The site on this KTSC domain-containing protein posed a mixed chemical problem. A binder had to cover aromatic and aliphatic side chains spread over a helix and neighbouring strands, while accommodating the charges, amides and exposed backbone around them.

The target sequence was: MTLYEFNALDEMEQAEAVWDSVFIADREDSEHNILLYQRDAFYIEVYYHKEYNVIRRFRSFSSTEQLNPYLEKMKLKNKF

The starting binder, a nanobody, was: EVQLVESGGGLVQAGGSLRLSCVASGIRLGLRQIAWYRQPPGNERDWVATIWLDIIKYADSVKGRFTVSRDNAKNTLYLQMNSLEPEDTATYYCWDKRTNIWGQGTLVTVSS

Co-folded model of the target and the binder:
């Protein structure tokens, strides 16, 4: 599956695509747990609301610059 | 370390109910894709249900009779089994997809 094919899916179909994807890492903001998955040659973030326990949205990207928040979390924890 | 521990199995008459528990440690269960599987005596493990975030899927054979729920504060997954049939006799396991770790299982025996 390509990034373009994923972006053309509706929300239910996007959830099915992530269901088969590889979990890599998580982070959070004030409202969400943000879960990072890899599918084929691109990445998918799942925004999962902390209080309501619902999926709010998906954010997909292929650029490795979008991984920086996860890499900085790893540097601060100094764990591998 | 990731650990999954199932409990709540036992002997029950057909038509009865049981609730199984899967207590997790070393992971935040509410953020994982976790499944229930069962292994009938002398058979392979069969998929029962999977929970991922707010999405739950069931095998056709248990749909409407079994319910998955989760208590994030206790880091525990539940399987409520109603209208049990002798064909539900199996060892029930929980499984974390990311780590491929299984619990040790809990035996459910449904008598006719």
């Amino acid at each position: 599956m390509t990034l373009y094919e994923f972006n053309a899916l509706d929300e239910m179909e996007q959830a099915e695509a992530v269901w088969d994807s590889v979990f890599i890492a998580d982070r959070e903001d004030s409202e969400h747990n943000i879960l990072l998955y890899q599918r084929d040659a691109f990445y998918i973030e799942v925004y999962y609301h902390k209080e309501y326990n619902v999926i709010r949205r998906f954010r997909s990207f292929s650029s490795t610059e979008q991984l920086n928040p996860y890499l900085e979390k790893m540097k601060l924890k100094n764990k591998f | 370390e990731v650990q999954l521990v199932e409990s709540g199995g036992g002997l029950v008459q057909a038509g009865g109910s049981l609730r199984l528990s899967c207590v997790a440690s070393g992971i935040r269960l509410g953020l994982r894709q976790i499944a229930w599987y069962r292994q009938p005596p002398g058979n392979e493990r069969d998929w029962v249900a999977t929970i991922w975030l707010d999405i739950i899927k069931y095998a056709d054979s248990v749909k409407g009779r079994f319910t998955v729920s989760r208590d994030n504060a206790k880091n525990t997954l539940y399987l409520q089994m109603n209208s049990l049939e002798p064909e539900d006799t199996a060892t029930y396991y929980c499984w974390d997809k990311r780590t491929n770790i299984w619990g040790q299982g809990t035996l459910v025996t449904v008598s006719s």

All structures and changes in binding described here were predicted, not measured. Numbering is sequential along each chain rather than by an antibody scheme, and every mutation was in the binder.

Initially, binder Q33, T50, W52, I55 and K57 surrounded W19 on the target helix, while binder L31 and L53 lay against the strands near target Y48. Each variant was built on and compared with the current lead, at first the starting design.

## Variant 1: L31→P

L31, in CDR1, had rested against target N33 and Y48. Predicted binding after L31→P deteriorated, and the mutation was dropped. Proline touched target L35 instead, and binder D54 lost its packing against target Y48 and I55, suggesting that the rigid ring disturbed the fit beyond its own loop.

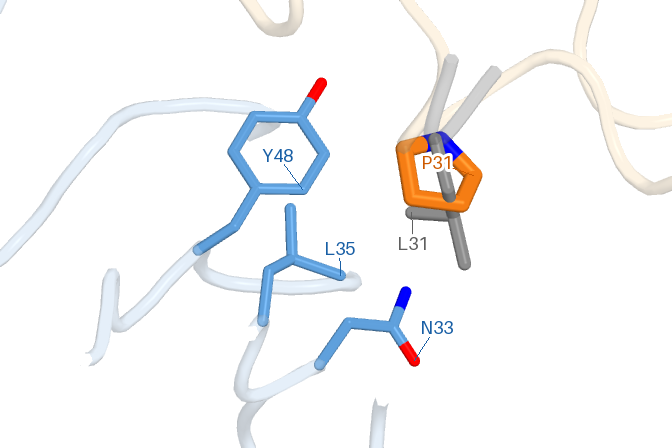
L31→P beside target N33, L35 and Y48, with the old side chain gray, the new one orange and target residues blue. Dashes in these pictures mark polar contacts in a single prediction; the text counts only contacts that most of the models share.

## Variant 2: L31→M and L53→Y

Both leucines had touched target Y48, and L53, in CDR2, also reached target L35 and I55. The variant carrying L31→M and L53→Y was expected to bind far less tightly than the current lead and was discarded. No reliable pose emerged. Tyrosine may have crowded a space suited to leucine, although either mutation could have been responsible.

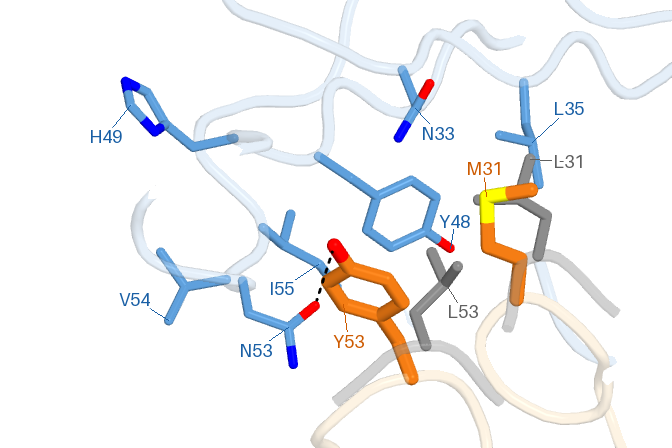
L31→M and L53→Y near target N33, L35, Y48 and I55.

## Variant 3: Q33→W and T99→S

Q33, in CDR1, had lain against target W19 and hydrogen-bonded to its backbone; T99, in CDR3, had no stable contact. The prediction for Q33→W with T99→S was improved binding, and both entered the current lead. Binder W33 packed against target W19, S99 made no steady contact, and the backbone hydrogen bonds from binder positions 33 and 97 disappeared. Broader aromatic packing plausibly outweighed those losses, but the mutations were not tested separately.

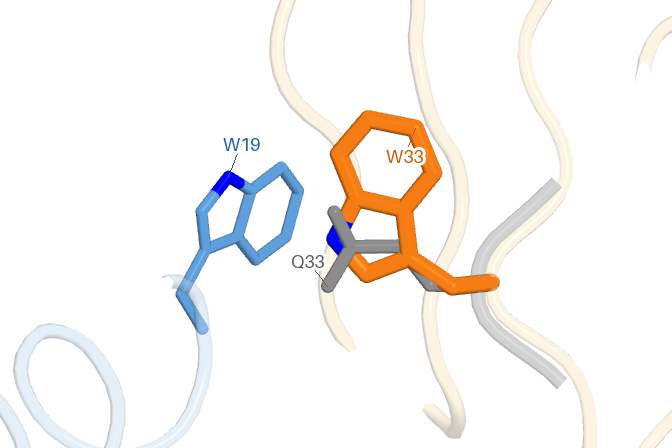
Q33→W beside target W19.

## Variant 4: G30→E and R98→F

G30, in CDR1, had grazed target Y48, and R98, in CDR3, had leaned on target F23. Given G30→E and R98→F, the variant was expected to fall short of the current lead in binding, and neither was kept. E30 only brushed target Y48 and N53, F98 met target F23 and Y37, and binder L31 gained target L35. These contacts did not explain the decline; the shift toward negative charge may have contributed.

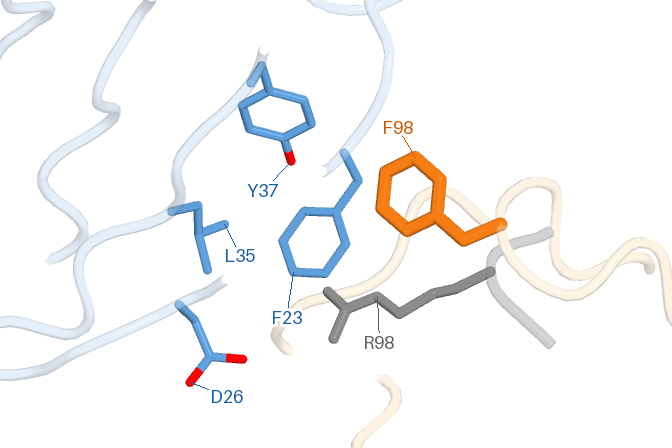
R98→F near target F23, D26, L35 and Y37.

## Variant 5: L31→F and L53→Q

The leucines had flanked target Y48, with L53 also covering target L35 and I55. With L31→F and L53→Q, predicted binding was much poorer, so the current lead stood. The binder could not be placed with confidence. A polar amide on a hydrophobic patch, extra bulk at position 31, or both could have spoiled the fit.

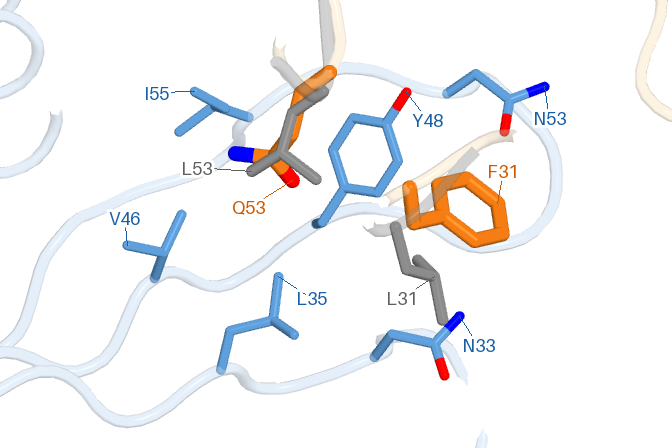
L31→F and L53→Q, overlaid on the earlier pose, near target N33, L35, Y48 and I55.

## Variant 6: G30→R

Lacking a side chain, G30 had made only glancing contact with target Y48. Modelled binding after G30→R improved, and this variant became the current lead. Arginine hydrogen-bonded to target N33, N53 and the backbone of H49 and K50, and lay along target Y48 and K50. Binder K97 regained its bond to the target W19 backbone. The new bonds were not necessarily the cause, since replacing a flexible glycine can itself steady a loop.

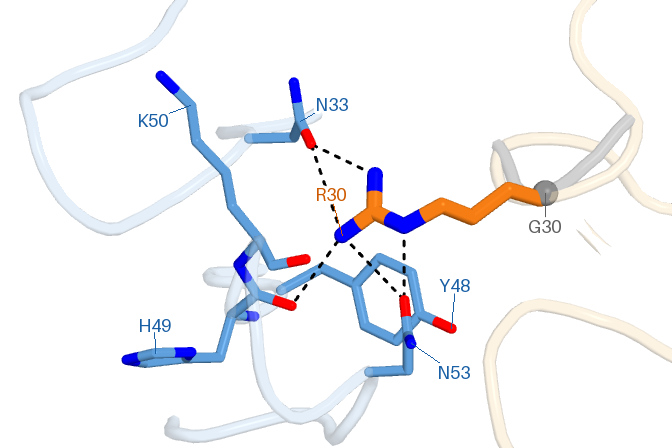
G30→R among target N33, Y48, H49, K50 and N53.

## Variant 7: L31→N and K57→Y

L31 had contacted target N33 and Y48, while K57, in CDR2, had touched target W19 and formed a salt bridge with target E16. The L31→N, K57→Y variant was predicted to bind far less tightly than the current lead and was set aside. Its pose was uncertain. Loss of the charge pair and loss of leucine's nonpolar surface were both plausible causes.

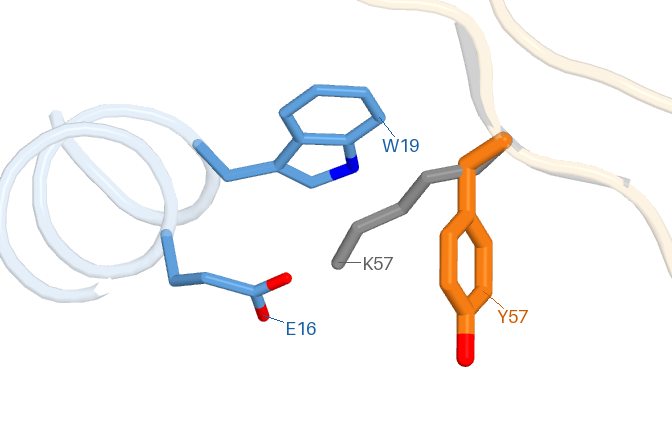
K57→Y, overlaid on the earlier pose, beside target E16 and W19.

## Variant 8: T50→M

T50, in CDR2, had sat against target W19. For T50→M, the computed result was improved binding, and methionine joined the current lead. It kept that contact, while binder W52 gained target F58, binder I55 gained target M12, and binder R30 ceased packing against target K50. The longer, flexible, nonpolar side chain probably let CDR2 settle more closely onto the target.

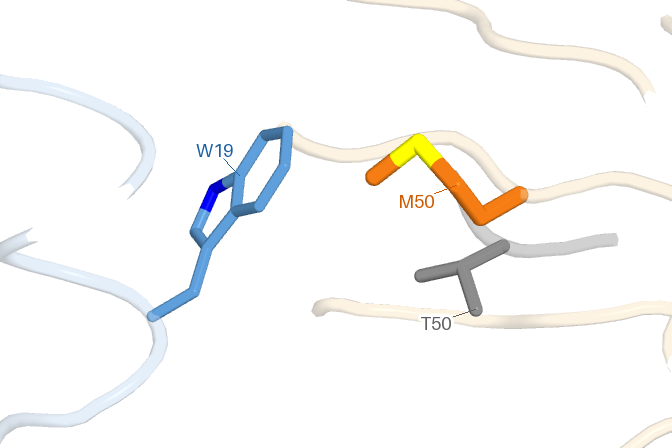
T50→M beside target W19.

## Variant 9: W52→L and R98→Y

W52, in CDR2, had nestled among target A15, V18, W19, Y37, V46, I55 and F58, hydrogen-bonding to Y37; R98 had touched target F23. Given W52→L and R98→Y, binding was expected to fall far short of the current lead's, and the pair was rejected. No dependable complex was obtained. Leucine probably underfilled the pocket, though a cost from Y98 could not be excluded.

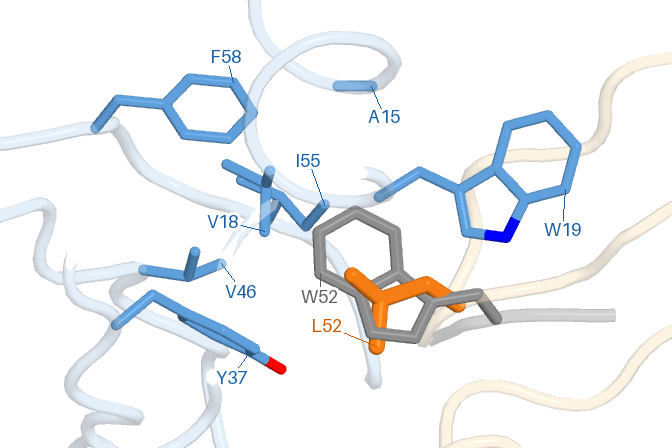
W52→L among target A15, V18, W19, Y37, V46, I55 and F58.

## Variant 10: K97→V

K97, in CDR3, had hydrogen-bonded to the backbone of target W19. With K97→V, binding was predicted to be much poorer, and lysine stayed. The variant had no well-defined pose. The missing bond seemed an incomplete explanation, because variant 3 had fared well without it. Short, β-branched valine also removed a charge and may have distorted the loop.

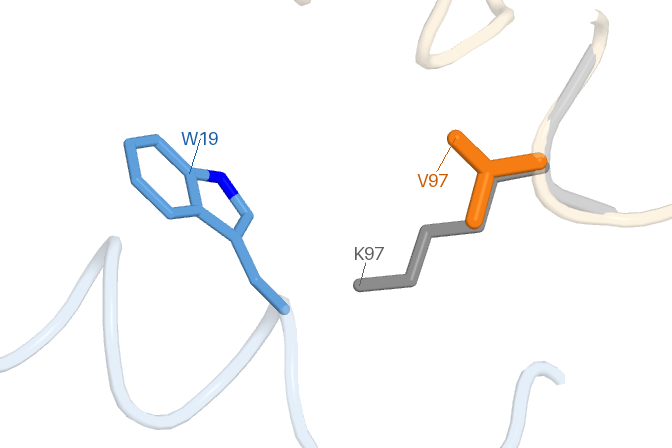
K97→V, overlaid on the earlier pose, beside target W19.

## Variant 11: W52→Y and R98→V

W52 had filled the pocket between the target's helix and strands, and R98 had covered target F23. Predicted binding after W52→Y and R98→V deteriorated sharply, leaving the current lead unchanged. Contacts could not be assigned reliably. Tyrosine, though aromatic, may not have matched the indole's shape or hydrogen-bond geometry, but its effect was inseparable from valine's.

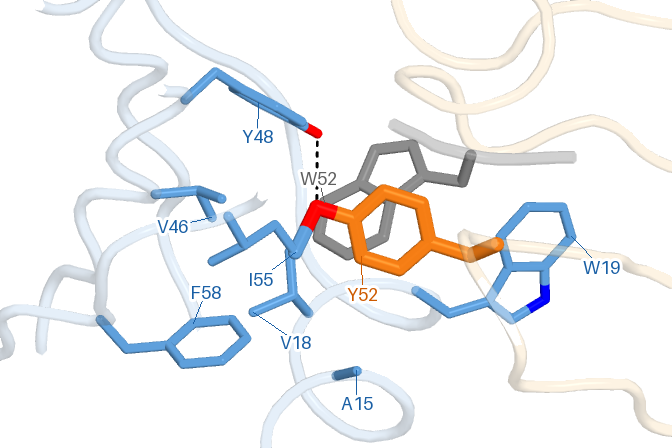
W52→Y among target A15, V18, W19, V46, Y48, I55 and F58.

## Variant 12: L53→R and I55→V

Binder L53 had touched target L35, Y48 and I55, and binder I55 had touched target M12, W19 and I55. The variant with L53→R and I55→V was expected to bind far more weakly than the current lead and was not retained. It yielded no trustworthy pose. Bringing a charge onto nonpolar surface while shortening a neighbour probably undermined CDR2 packing.

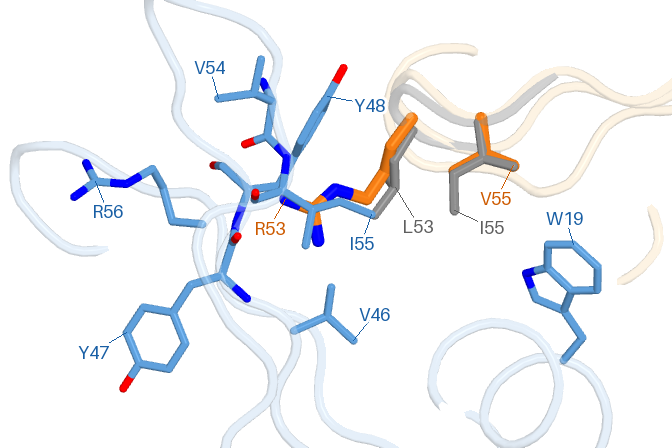
L53→R and I55→V, overlaid on the earlier pose, near target W19, V46, Y48 and I55.

## Variant 13: K57→L and K97→L

K57 had paired with target E16 and touched target M12 and W19, whose backbone K97 had bonded. The prediction for K57→L with K97→L was much poorer binding, and both lysines remained. The binder's placement was unresolved. Leucine could supply neither polar interaction, and variant 10 suggested that losing K97 might alone have sufficed.

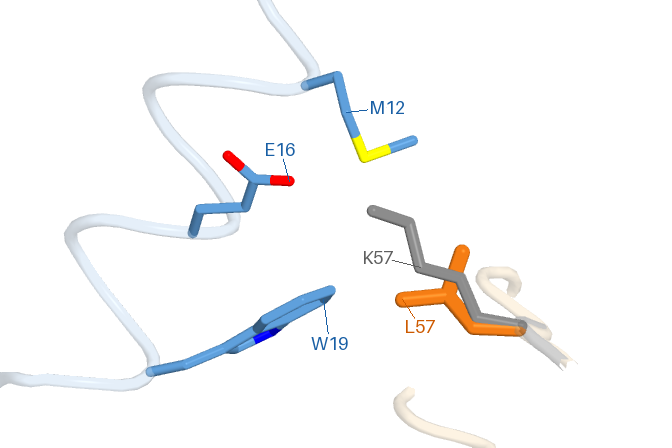
K57→L, overlaid on the earlier pose, near target M12, E16 and W19.

## Variant 14: R30→S

R30 had lain along target Y48 and hydrogen-bonded to target N33, N53 and the H49 and K50 backbone. Given R30→S, the variant was expected to roughly equal the current lead in binding, and arginine was kept. Serine merely skimmed target Y48, while binder L31 gained target L35. Arginine's network thus appeared dispensable, and its earlier benefit may have come from displacing glycine.

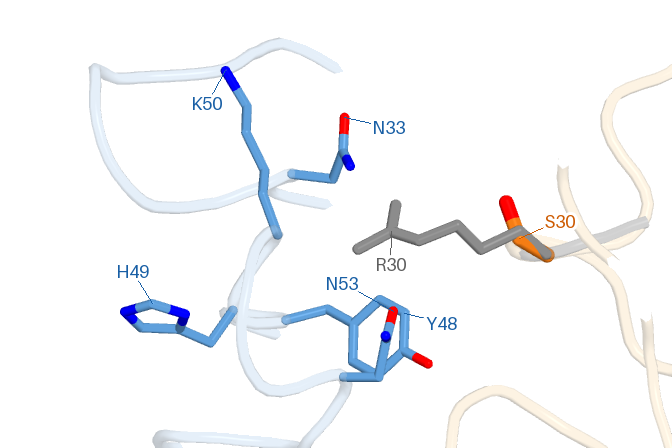
R30→S near target N33, Y48, H49, K50 and N53.

## Variant 15: L31→M and I55→P

Binder L31 had met target N33 and Y48, and binder I55 had met target M12, W19 and I55. With L31→M and I55→P, modelled binding was far poorer, and neither was carried forward. No convincing arrangement was found. Proline may have bent CDR2, although methionine, also present in variant 2, could have shared the blame.

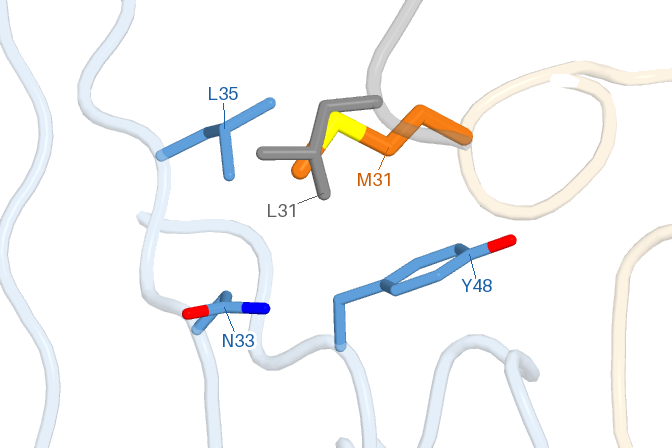
L31→M beside target N33, L35 and Y48.

## Variant 16: K97→R

K97 had donated a hydrogen bond to the target W19 backbone. Computed binding after K97→R remained comparable, and the current lead kept lysine. Arginine preserved the bond, packed against W19 and formed a salt bridge with target D20. Binder L31 gained target L35, but binder W52 lost its packing against target Y37. Either long, cationic side chain apparently served, with gains and losses perhaps cancelling.

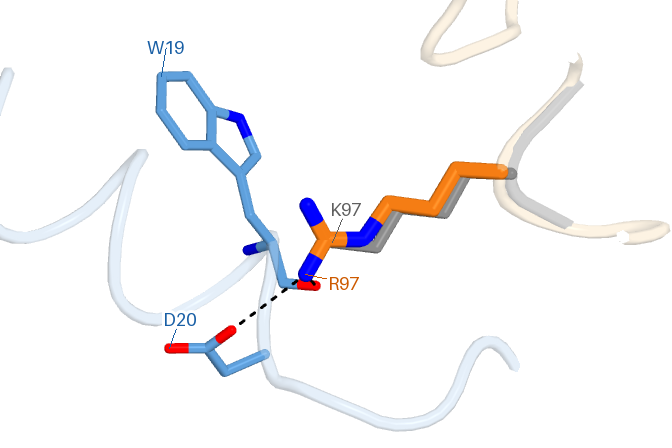
K97→R beside target W19 and D20.

## Variant 17: W33→N

Binder W33 had rested on target W19. The W33→N variant was predicted to bind less tightly than the current lead, so tryptophan stayed. Asparagine scarcely reached W19. This suggested that a large packing surface mattered here, and made Q33→W the likelier source of the gain in variant 3.

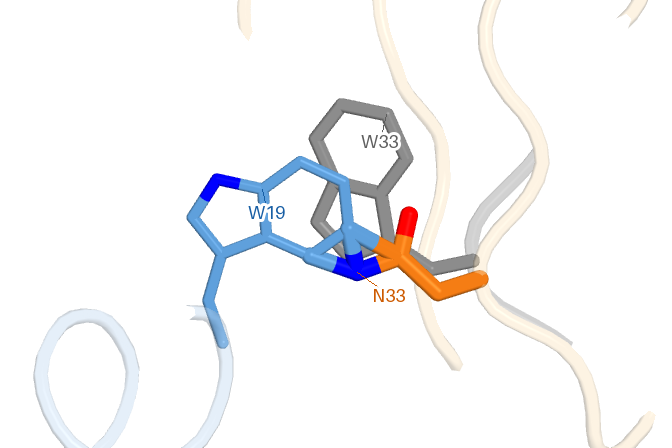
W33→N beside target W19.

## Variant 18: R30→Y

R30 had reached across target Y48 to bond with target N33, H49, K50 and N53. For R30→Y, predicted binding was essentially unaffected, and the mutation was not adopted. Tyrosine lightly touched target N33 and Y48, binder R28 gained a salt bridge with target D26, and binder L31 gained target L35. These may have compensated, or the position may simply have tolerated varied side chains.

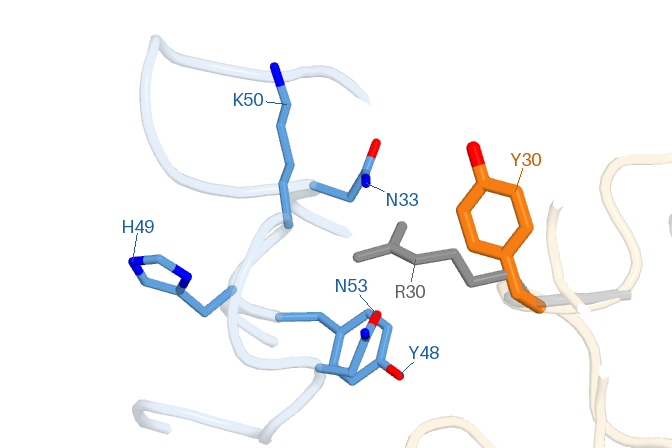
R30→Y near target N33, Y48, H49, K50 and N53.

## The resulting design and the site's preferences

The best design was variant 8, which carried G30→R, Q33→W, T50→M and T99→S and was predicted to bind far better than the start.

Its sequence was: EVQLVESGGGLVQAGGSLRLSCVASGIRLRLRWIAWYRQPPGNERDWVAMIWLDIIKYADSVKGRFTVSRDNAKNTLYLQMNSLEPEDTATYYCWDKRSNIWGQGTLVTVSS

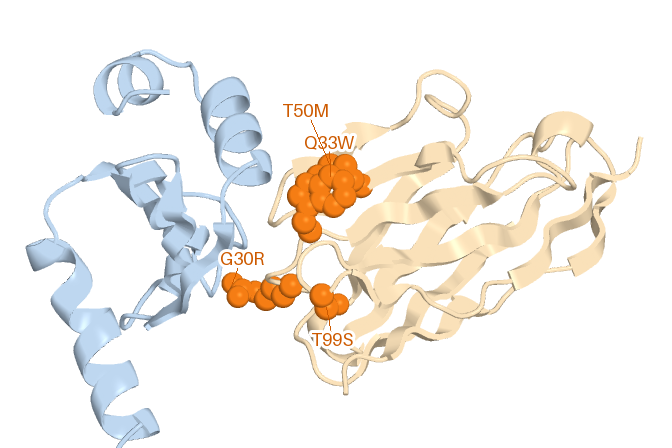
The whole final complex, with the target pale blue, the binder pale orange and side chains differing from the start as orange spheres.

The predictions favored a binder that enclosed target W19 in large nonpolar side chains, with tryptophan at position 33 and methionine at 50. Binder W52 filled the adjoining pocket, and binder L31, L53 and I55 extended the aliphatic cover toward target Y48 and I55. Around this core, they favored lysine or arginine at binder position 97, and retaining binder K57 opposite target E16 and binder R98 against target F23. Position 30 was permissive: arginine surpassed glycine, but serine and tyrosine did about as well as arginine.

Single mutations argued against proline at binder position 31, asparagine at 33 and especially valine at 97. Positions 52, 53, 55, 57 and 98 changed only in paired mutations, so their individual importance remained an inference. Within that limit, the predictions favored avoiding a smaller residue at 52, polar or bulky groups at 53, valine or proline at 55, and the loss of positive charge at 57 or 98.